Designing an antibody Fv against a bacterial N-acetyltransferase

The target is an N-acetyltransferase from Eubacteriales, possibly a single domain of the protein. Its binding site spans helices, strands and loops, and mixes hydrophobic side chains with charged ones.

Target sequence: MIRKLNENEINRVMKIWKEATIKAHDFIPEKYWIENYSIVKEEYIPKSETYVYLEESDIKGFISVINGEYIGALFIDVSCQGKGIGRKLIDYVRNIYNKLSLSVYKDNENAVNFYKKIGFQVKCEKIDKQTHKFEYIMVDKIL

Starting Fv: VH: QVQLQQSDAELVKPGASVKISCKASGYTYIEDEFHWAKQKPEQGLEWIGYITPALDITKYNEKFKGKATLTADKSSSTAYMQLNSLTSEDSAVYFCKREDDDHWGQGTTLTVSS VL: DIQMTQSPASLSVSVGETVTITCRASENILKYLAWYQQKQGKSPQLLVYAASNLADGVPSRFSGSGSGTQYSLKINSLQSEDFGSYYCQHNFVHRYTFGGGTRLEIK

Co-folded model of the target and the binder:
Amino acid sequence: MIRKLNENEINRVMKIWKEATIKAHDFIPEKYWIENYSIVKEEYIPKSETYVYLEESDIKGFISVINGEYIGALFIDVSCQGKGIGRKLIDYVRNIYNKLSLSVYKDNENAVNFYKKIGFQVKCEKIDKQTHKFEYIMVDKIL
Amino acid sequence: QVQLQQSDAELVKPGASVKISCKASGYTYIEDEFHWAKQKPEQGLEWIGYITPALDITKYNEKFKGKATLTADKSSSTAYMQLNSLTSEDSAVYFCKREDDDHWGQGTTLTVSS
Amino acid sequence: DIQMTQSPASLSVSVGETVTITCRASENILKYLAWYQQKQGKSPQLLVYAASNLADGVPSRFSGSGSGTQYSLKINSLQSEDFGSYYCQHNFVHRYTFGGGTRLEIK
């Protein structure tokens, strides 16, 4: 079941974010993500449209969309990864929004492969000069 | 290549306010951060803060809280900095930059004169 | 906040010499450090990002190095266009601190 995030559920979403982003980004120091925790919780999530995937009344993943056009976050509980939850969340927001784009670190090969498999295309790449890591900008234009 | 065009030099009286603009041309990302810095004549650079226009997220150097207010117009790719309650200590060149750019903007000279 | 102590504050050197500018952080900054060049009357320009990576178009006579709390910018075979001011900057998430700067002058 997928629905909008309730305000009282933000700590559960933040737990998923912290654990999943650190695991997915072992090429970036963990401190980078820990220092971003408060801004994600207090600014990023509240200013986004966030949808949660539930299983047995427990949140197992979420997706956040900014300005109806940009996927700012897609994270699955690390215990539940590989079960198609990410695709279900993407398909849900595809039915709401017309043009979706995202950024993904080039070295996050699993995420890059996931987005390619479900129809996103690399538009360009840029370097994040703070982390010294390349990112792909991907677009989902062909729906 | 993205270019940043800042507004023209300002001459203002103490106690006034001023609003400096910084317009980006070329491609911009939804998560771009526009940073501002201050440089007094013959002195070093001092970071003021940044804004993320798409999210309306601002962060300030504590020294500049209450002095500077950062805003943006996402549709025109323009960042703004308002400086309030101006004194002679605010006379400086003010630069803007997107986080991943190689160049700061050309700078905007502010002169606060009694 | 993190303090960035840059040295020397000024340096008089001749064309062709090798120069090293240092920047010390008050805590480990994990290579989150940039170097900027600022010529008289101009805006700053990025030289080095993430401690050791040259920005596009920067001559190979420039190099950045360091880790932990100690970082350096080296200029080999100084050219006349290299005179000006140099700044390190710690840039991590929402914390941005410039060093005090180094003025590089013709001897």
């Amino acid at each position: 079941m997928i629905r909008k995030l309730n305000e009282n559920e933000i700590n559960r979403v933040m737990k998923i974010w912290k654990e999943a982003t650190i695991k997915a980004h072992d090429f970036i120091p963990e401190k980078y993500w820990i220092e971003n925790y408060s801004i994600v919780k207090e600014e990023y999530i509240p200013k986004s449209e966030t949808y949660v995937y539930l299983e047995e009344s427990d949140i197992k993943g979420f997706i956040s969309v900014i300005n109806g056009e940009y996927i700012g976050a897609l994270f699955i509980d690390v215990s539940c990864q590989g079960k198609g939850i990410g695709r279900k969340l993407i398909d849900y927001v595809r039915n709401i929004y017309n043009k979706l784009s995202l950024s993904v670190y080039k070295d996050n090969e699993n995420a890059v492969n996931f987005y390619k498999k479900i129809g996103f295309q690399v538009k360009c790449e840029k370097i994040d000069k703070q982390t010294h890591k390349f990112e792909y900008i991907m677009v989902d234009k062909i729906l | 290549q993205v270019q940043l065009q800042q507004s023209d030099a300002e001459l203002v009286k103490p106690g006034a306010s001023v609003k400096i603009s910084c317009k980006a041309s070329g491609y911009t990302y939804i998560e771009d951060e526009f940073h501002w810095a201050k440089q007094k004549p013959e002195q070093g650079l001092e970071w003021i803060g940044y804004i993320t226009p798409a999210l309306d997220i601002t962060k300030y150097n504590e020294k500049f809280k209450g002095k500077a207010t950062l805003t943006a117009d996402k549709s025109s790719s323009t960042a703004y900095m308002q400086l309030n309650s101006l004194t002679s200590e605010d006379s400086a060149v003010y630069f803007c930059k997107r986080e991943d750019d190689d160049h700061w903007g050309q700078g905007t000279t502010l002169t606060v004169s009694s | 906040d993190i303090q960035m102590t840059q040295s020397p504050a000024s340096l008089s050197v001749s064309v062709g010499e090798t120069v090293t500018i240092t920047c010390r952080a008050s805590e480990n900054i994990l290579k989150y450090l940039a170097w900027y060049q600022q010529k008289q009357g101009k805006s700053p320009q990025l030289l080095v990002y993430a401690a050791s990576n040259l920005a596009d178009g920067v001559p190979s006579r420039f190099s950045g190095s360091g880790s932990g709390t100690q970082y350096s910018l080296k200029i080999n075979s100084l050219q006349s266009e290299d005179f000006g001011s140099y700044y390190c900057q710690h840039n991590f998430v929402h914390r941005y601190t410039f060093g005090g700067g180094t003025r590089l002058e013709i001897k």

Numbering runs sequentially along each chain. Binder residues carry the label VH or VL, and unlabelled residues belong to the target. All structures here are computed, and so is every judgment of whether binding rises, falls or holds steady.

The first trial is VH I30V/VL N53F. VH I30, in CDR-H1, rests against I66, N67, E69 and Y70, while VL N53, in CDR-L2, hydrogen bonds to H132. The pair is predicted to improve binding. The smaller valine keeps I66 and Y70, and the phenylalanine lies against H132. Ring-to-ring contact may suit this histidine better than a hydrogen bond, though neither replacement is tested alone. Both are carried forward in the running best.

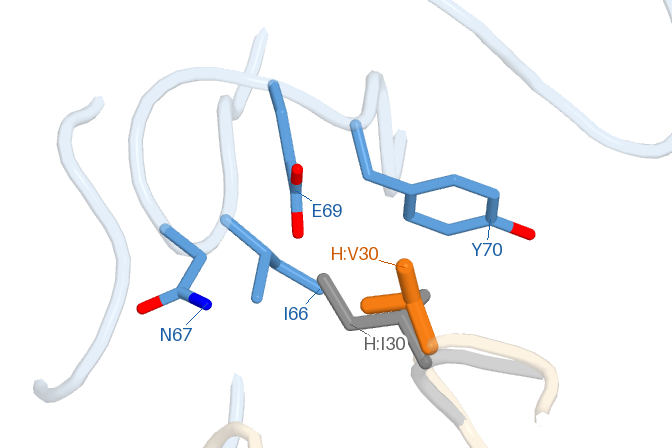
VH I30V beside I66, N67, E69 and Y70, with the old side chain gray, the new one orange and target residues blue. In every panel, a dashed line is a polar contact in that particular model; the discussion ignores those that don't recur across predictions.

Next comes VH E31W/E99Q. VH E31 lies against Y70, and VH E99, in CDR-H3, only grazes Q130. In the model, this variant binds more tightly than the running best. The tryptophan reaches Y44, I66 and G72, the glutamine remains marginal, and VH Y29 gains a hydrogen bond to E135. A large ring plausibly suits this hydrophobic patch better than a carboxylate, although the credit belongs to the pair. Both replacements are kept.

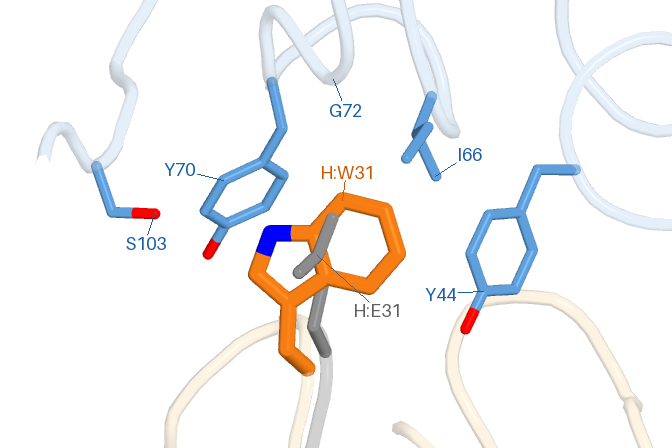
VH E31W with target residues Y44, I66, Y70, G72 and S103.

In VH Y27V/L55Y, the first position has no consistent target contact, while VH L55, in CDR-H2, sits against Y44, K47 and I66. The change seems not to matter for predicted binding. The new tyrosine touches Y44 and I66, but VH W31 loses both, and VH K59 gains a salt bridge to E43. The two rings may compete for one surface, so that gains and losses cancel. The running best stands.

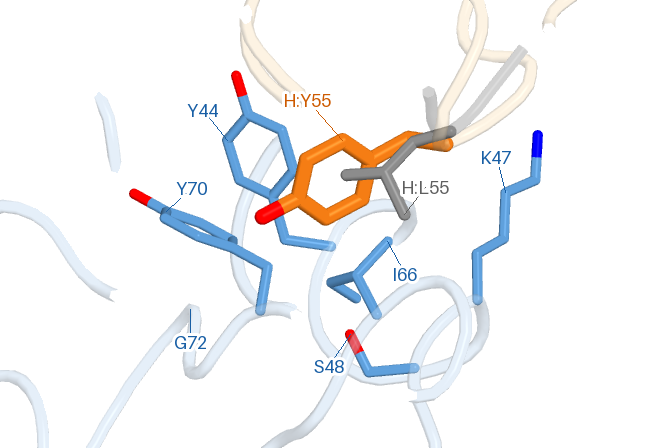
VH L55Y with target residues Y44, K47, I66 and Y70.

Now take VH D100S/VL Y32F. VH D100, in CDR-H3, forms a salt bridge with K126 and a hydrogen bond to the K129 backbone, but lies near the like-charged D128. VL Y32, in CDR-L1, touches the target's Y32, Q130 and T131. Per the model, affinity probably does not change, and neither replacement is kept. Phenylalanine preserves the tyrosine's contacts, suggesting that the hydroxyl is dispensable. Serine only brushes K129, and relief from D128 may offset the lost bonds.

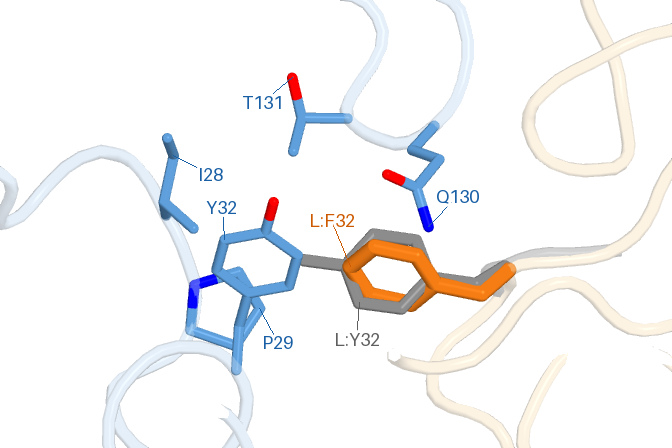
VL Y32F with target residues P29, Y32, Q130 and T131.

The next trial is VH D102G/VL F53L. VH D102 makes a salt bridge with K129, and VL F53 lies against H132. Together the replacements are predicted to impair binding, so they are dropped. Neither new residue holds a lasting contact. Glycine has no charge to offer the lysine, and leucine lacks a flat face for the histidine; either loss could explain the result.

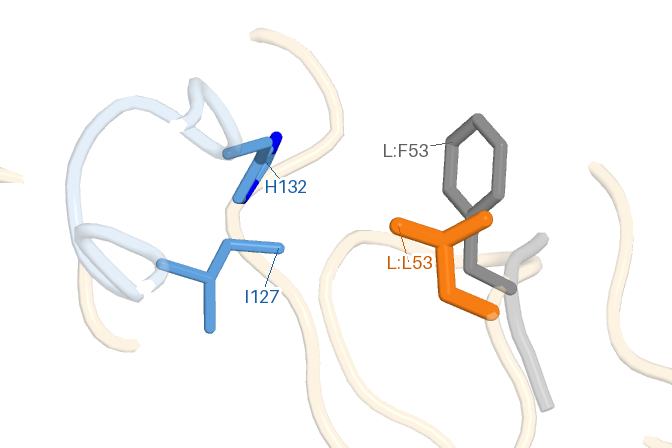
VL F53L with target residues I127 and H132.

VH I57V/D100S shortens a CDR-H2 residue that touches E43 and Y44, and again removes the partner of K126. The variant is expected to bind less tightly than the running best and is set aside. Valine keeps both neighbors, but serine falls out of contact and VH D102 loses its bridge to K129. Since VH D100S was tolerated earlier, its effect may depend on context, or the shorter valine may fit less snugly.

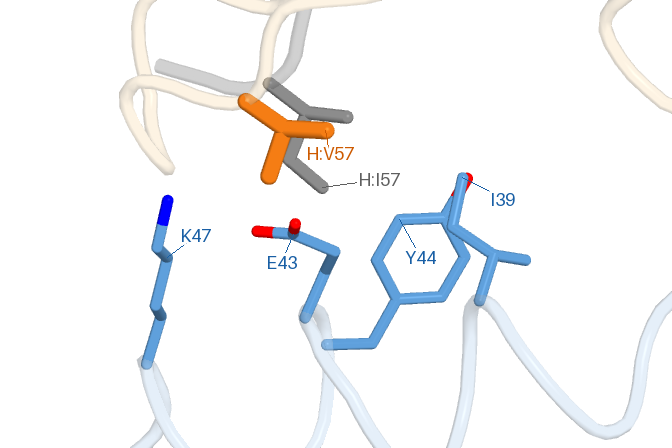
VH I57V with target residues I39, E43, Y44 and K47.

Consider VL Y49R/F53E. The framework residue VL Y49 lies across I127, K129 and H132, and VL F53 also meets H132. This pair seems to hurt predicted binding severely and is discarded. Arginine puts a positive charge near K129, glutamate finds no stable partner, and VH D100 loses its bond to the K129 backbone. Stripping both rings from this patch while adding repulsion is the likely cause.

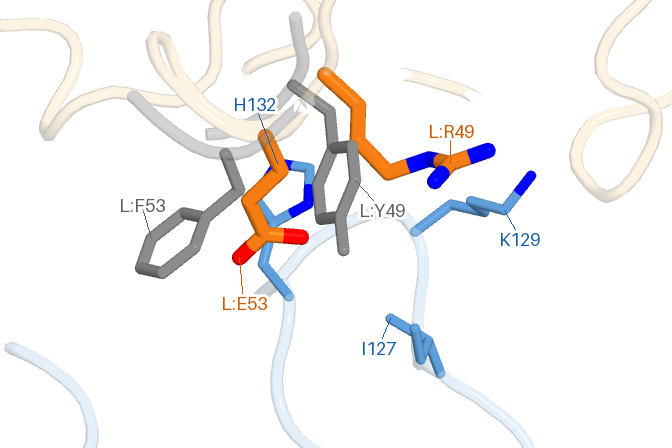
VL Y49R/F53E with target residues I127, K129 and H132.

In VH W31F/VL L30D, the original tryptophan contacts Y44, I66 and G72, and the leucine, in CDR-L1, contacts K31. The model suggests that affinity stays about the same. Phenylalanine covers Y44, I66 and Y70, while aspartate forms a salt bridge with K31. A smaller ring may be enough for the hydrophobic patch, or the bridge may make up for it. The running best is unchanged.

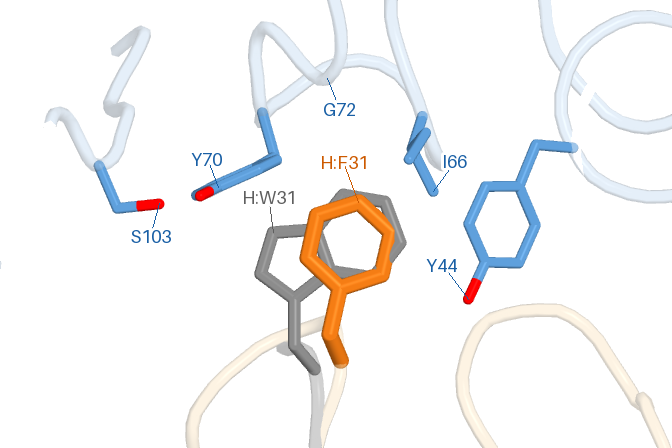
VH W31F with target residues Y44, I66, Y70 and G72.

VH L55D/VL Y32L alters both chains: the leucine adjoins Y44, K47 and I66, and the tyrosine adjoins the target's Y32, Q130 and T131. The pair is predicted to impair binding greatly and is not kept. The variant cannot be placed reliably on the target, so its contacts are unknown. Charge on a hydrophobic patch and the loss of a ring are both plausible causes, given that tyrosine at VH 55 and phenylalanine at VL 32 were tolerated.

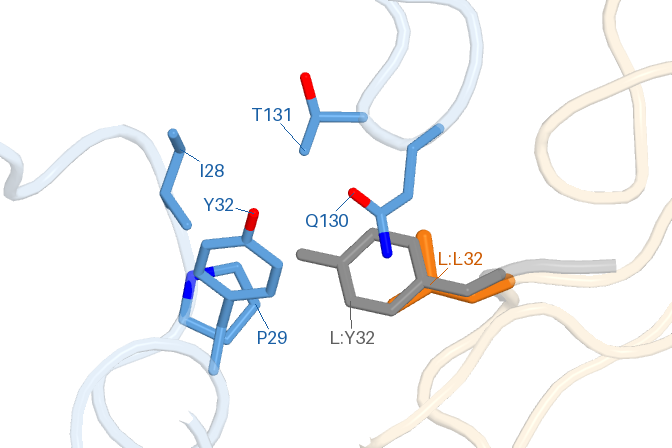
VL Y32L, overlaid on the earlier design's pose, with target residues P29, Y32, Q130 and T131.

VL Y49R/F92L changes the tyrosine over I127, K129 and H132, along with a CDR-L3 phenylalanine that touches K31 and E35. As modelled, this variant binds far less tightly than the running best, which stays. Arginine again meets the like charge of K129, and leucine only skims K31, Y32 and Q130. A second large drop with VL Y49R casts suspicion on that replacement, though each time another ring is lost too.

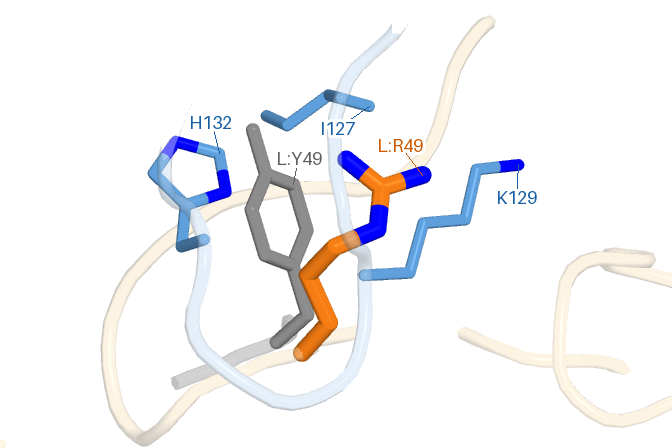
VL Y49R with target residues I127, K129 and H132.

Next is VH D56G/VL N91Q. Both original residues make backbone hydrogen bonds, VH D56 in CDR-H2 with K47 and VL N91 in CDR-L3 with Q130. The pair seems to help predicted binding. Glutamine keeps the Q130 bond, glycine has only slight contact with K47, and VL L30 gains contact with the target's Y32. These contacts do not clearly explain the gain, though glycine may let its loop settle more comfortably. Both replacements join the running best.

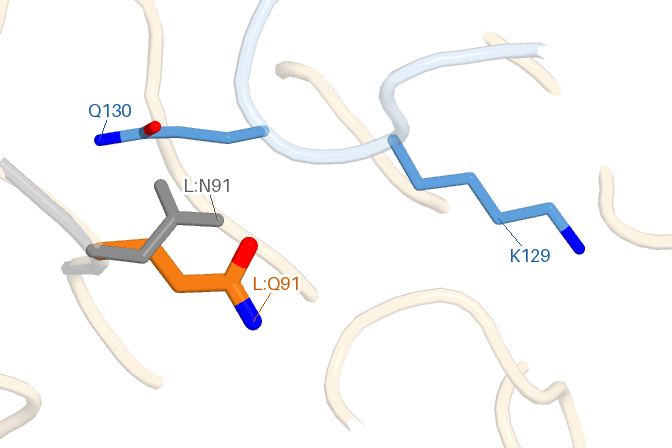
VL N91Q with target residues K129 and Q130.

VL Y49Q/A50I replaces the tyrosine spanning I127, K129 and H132 and the neighboring alanine, which touches H132. Per the model, affinity probably falls sharply, and the pair is dropped. Glutamine hydrogen bonds to the K129 backbone but gives up I127 and H132, while isoleucine stays against H132. Glutamine is neutral, so repulsion cannot account for every loss involving VL 49. The missing ring is the common thread, although the bulkier isoleucine may contribute here.

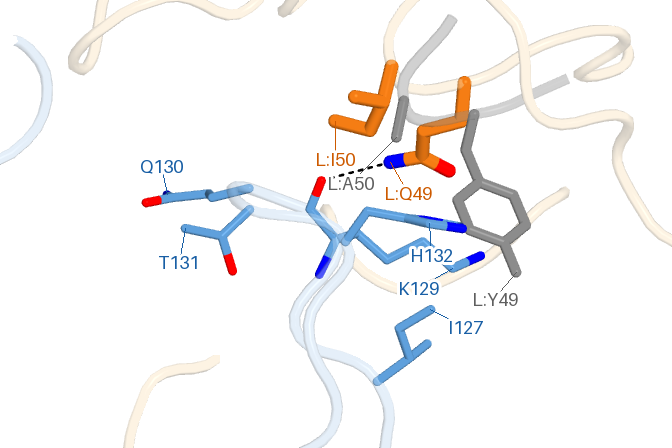
VL Y49Q/A50I with target residues I127, K129, Q130, T131 and H132.

In VH Y29H/VL N28R, the CDR-H1 tyrosine hydrogen bonds to S103 and E135 and rests against K126 and I137, while the CDR-L1 asparagine scarcely reaches K31. The combination is predicted to impair binding and is not adopted. Histidine keeps K126 and I137 but loses the hydrogen bonds, probably because it is too short. Arginine makes no sustained contact.

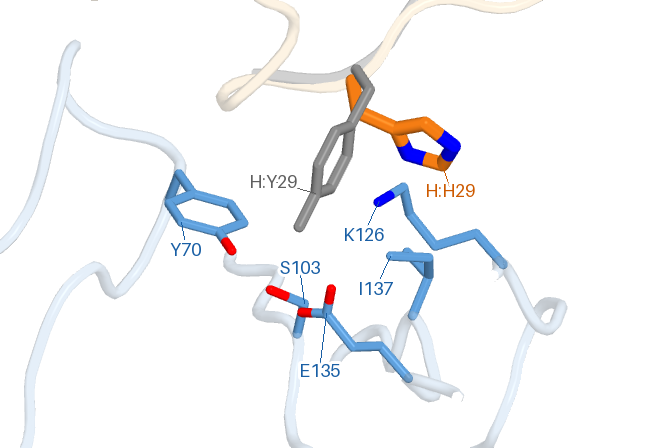
VH Y29H with target residues S103, K126, E135 and I137.

Now consider VL L30D/V93H. VL L30 at this stage touches P29, K31 and Y32, and VL V93, in CDR-L3, touches E35. The variant is computed to bind much less tightly than the running best. Aspartate bridges to K31 but loses P29 and Y32 and sits near the like-charged E35. Histidine hydrogen bonds to E35, while VL F92 loses K31. VL L30D was tolerated earlier, so the cost may come from the histidine, or from the leucine having more to lose in this background. Neither replacement is kept.

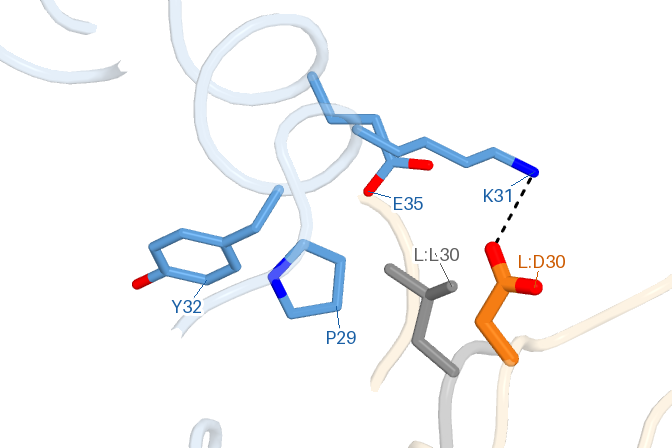
VL L30D with target residues P29, K31, Y32 and E35.

The best design overall carries VH I30V/E31W/D56G/E99Q and VL N53F/N91Q. It is predicted to bind far better than the starting Fv, and its modelled interface is confident.

Final Fv: VH: QVQLQQSDAELVKPGASVKISCKASGYTYVWDEFHWAKQKPEQGLEWIGYITPALGITKYNEKFKGKATLTADKSSSTAYMQLNSLTSEDSAVYFCKRQDDDHWGQGTTLTVSS VL: DIQMTQSPASLSVSVGETVTITCRASENILKYLAWYQQKQGKSPQLLVYAASFLADGVPSRFSGSGSGTQYSLKINSLQSEDFGSYYCQHQFVHRYTFGGGTRLEIK

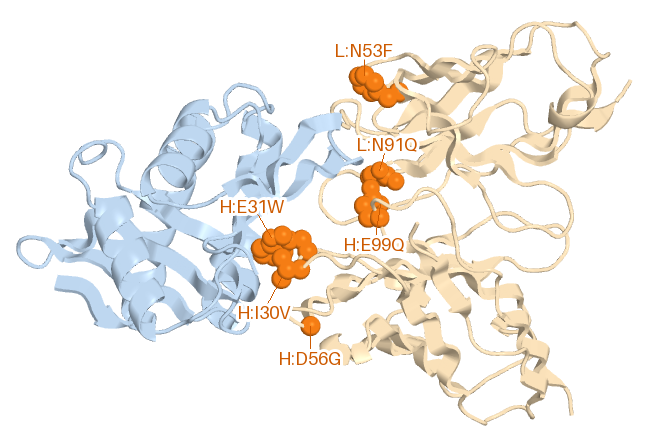
The final complex, with the target pale blue, the binder pale orange and side chains that differ from the start as orange spheres.

What does this target want from a binder? Since every trial pairs replacements, the lessons for single positions are inferences. Around Y44, I66 and Y70, the predictions favor hydrophobic cover: an aromatic ring at VH 31, supported by valine at VH 30, leucine at VH 55 and isoleucine at VH 57. Around I127, K129 and H132, they favor tyrosine at VL 49 and phenylalanine at VL 53, with small alanine at VL 50. They also favor rings at VL 32 and VL 92, and nonpolar residues at VL 30 and VL 93 near K31 and E35.

The favored polar anchors are tyrosine at VH 29, reaching S103 and E135, aspartate at VH 102 for K129, and the backbone bond from VL 91 to Q130. Aspartate at VH 100 pairs with K126 but appears less essential. The predictions argue against positive charge beside K129, an acid at VH 55, and giving up broad nonpolar contact merely to gain a hydrogen bond or salt bridge.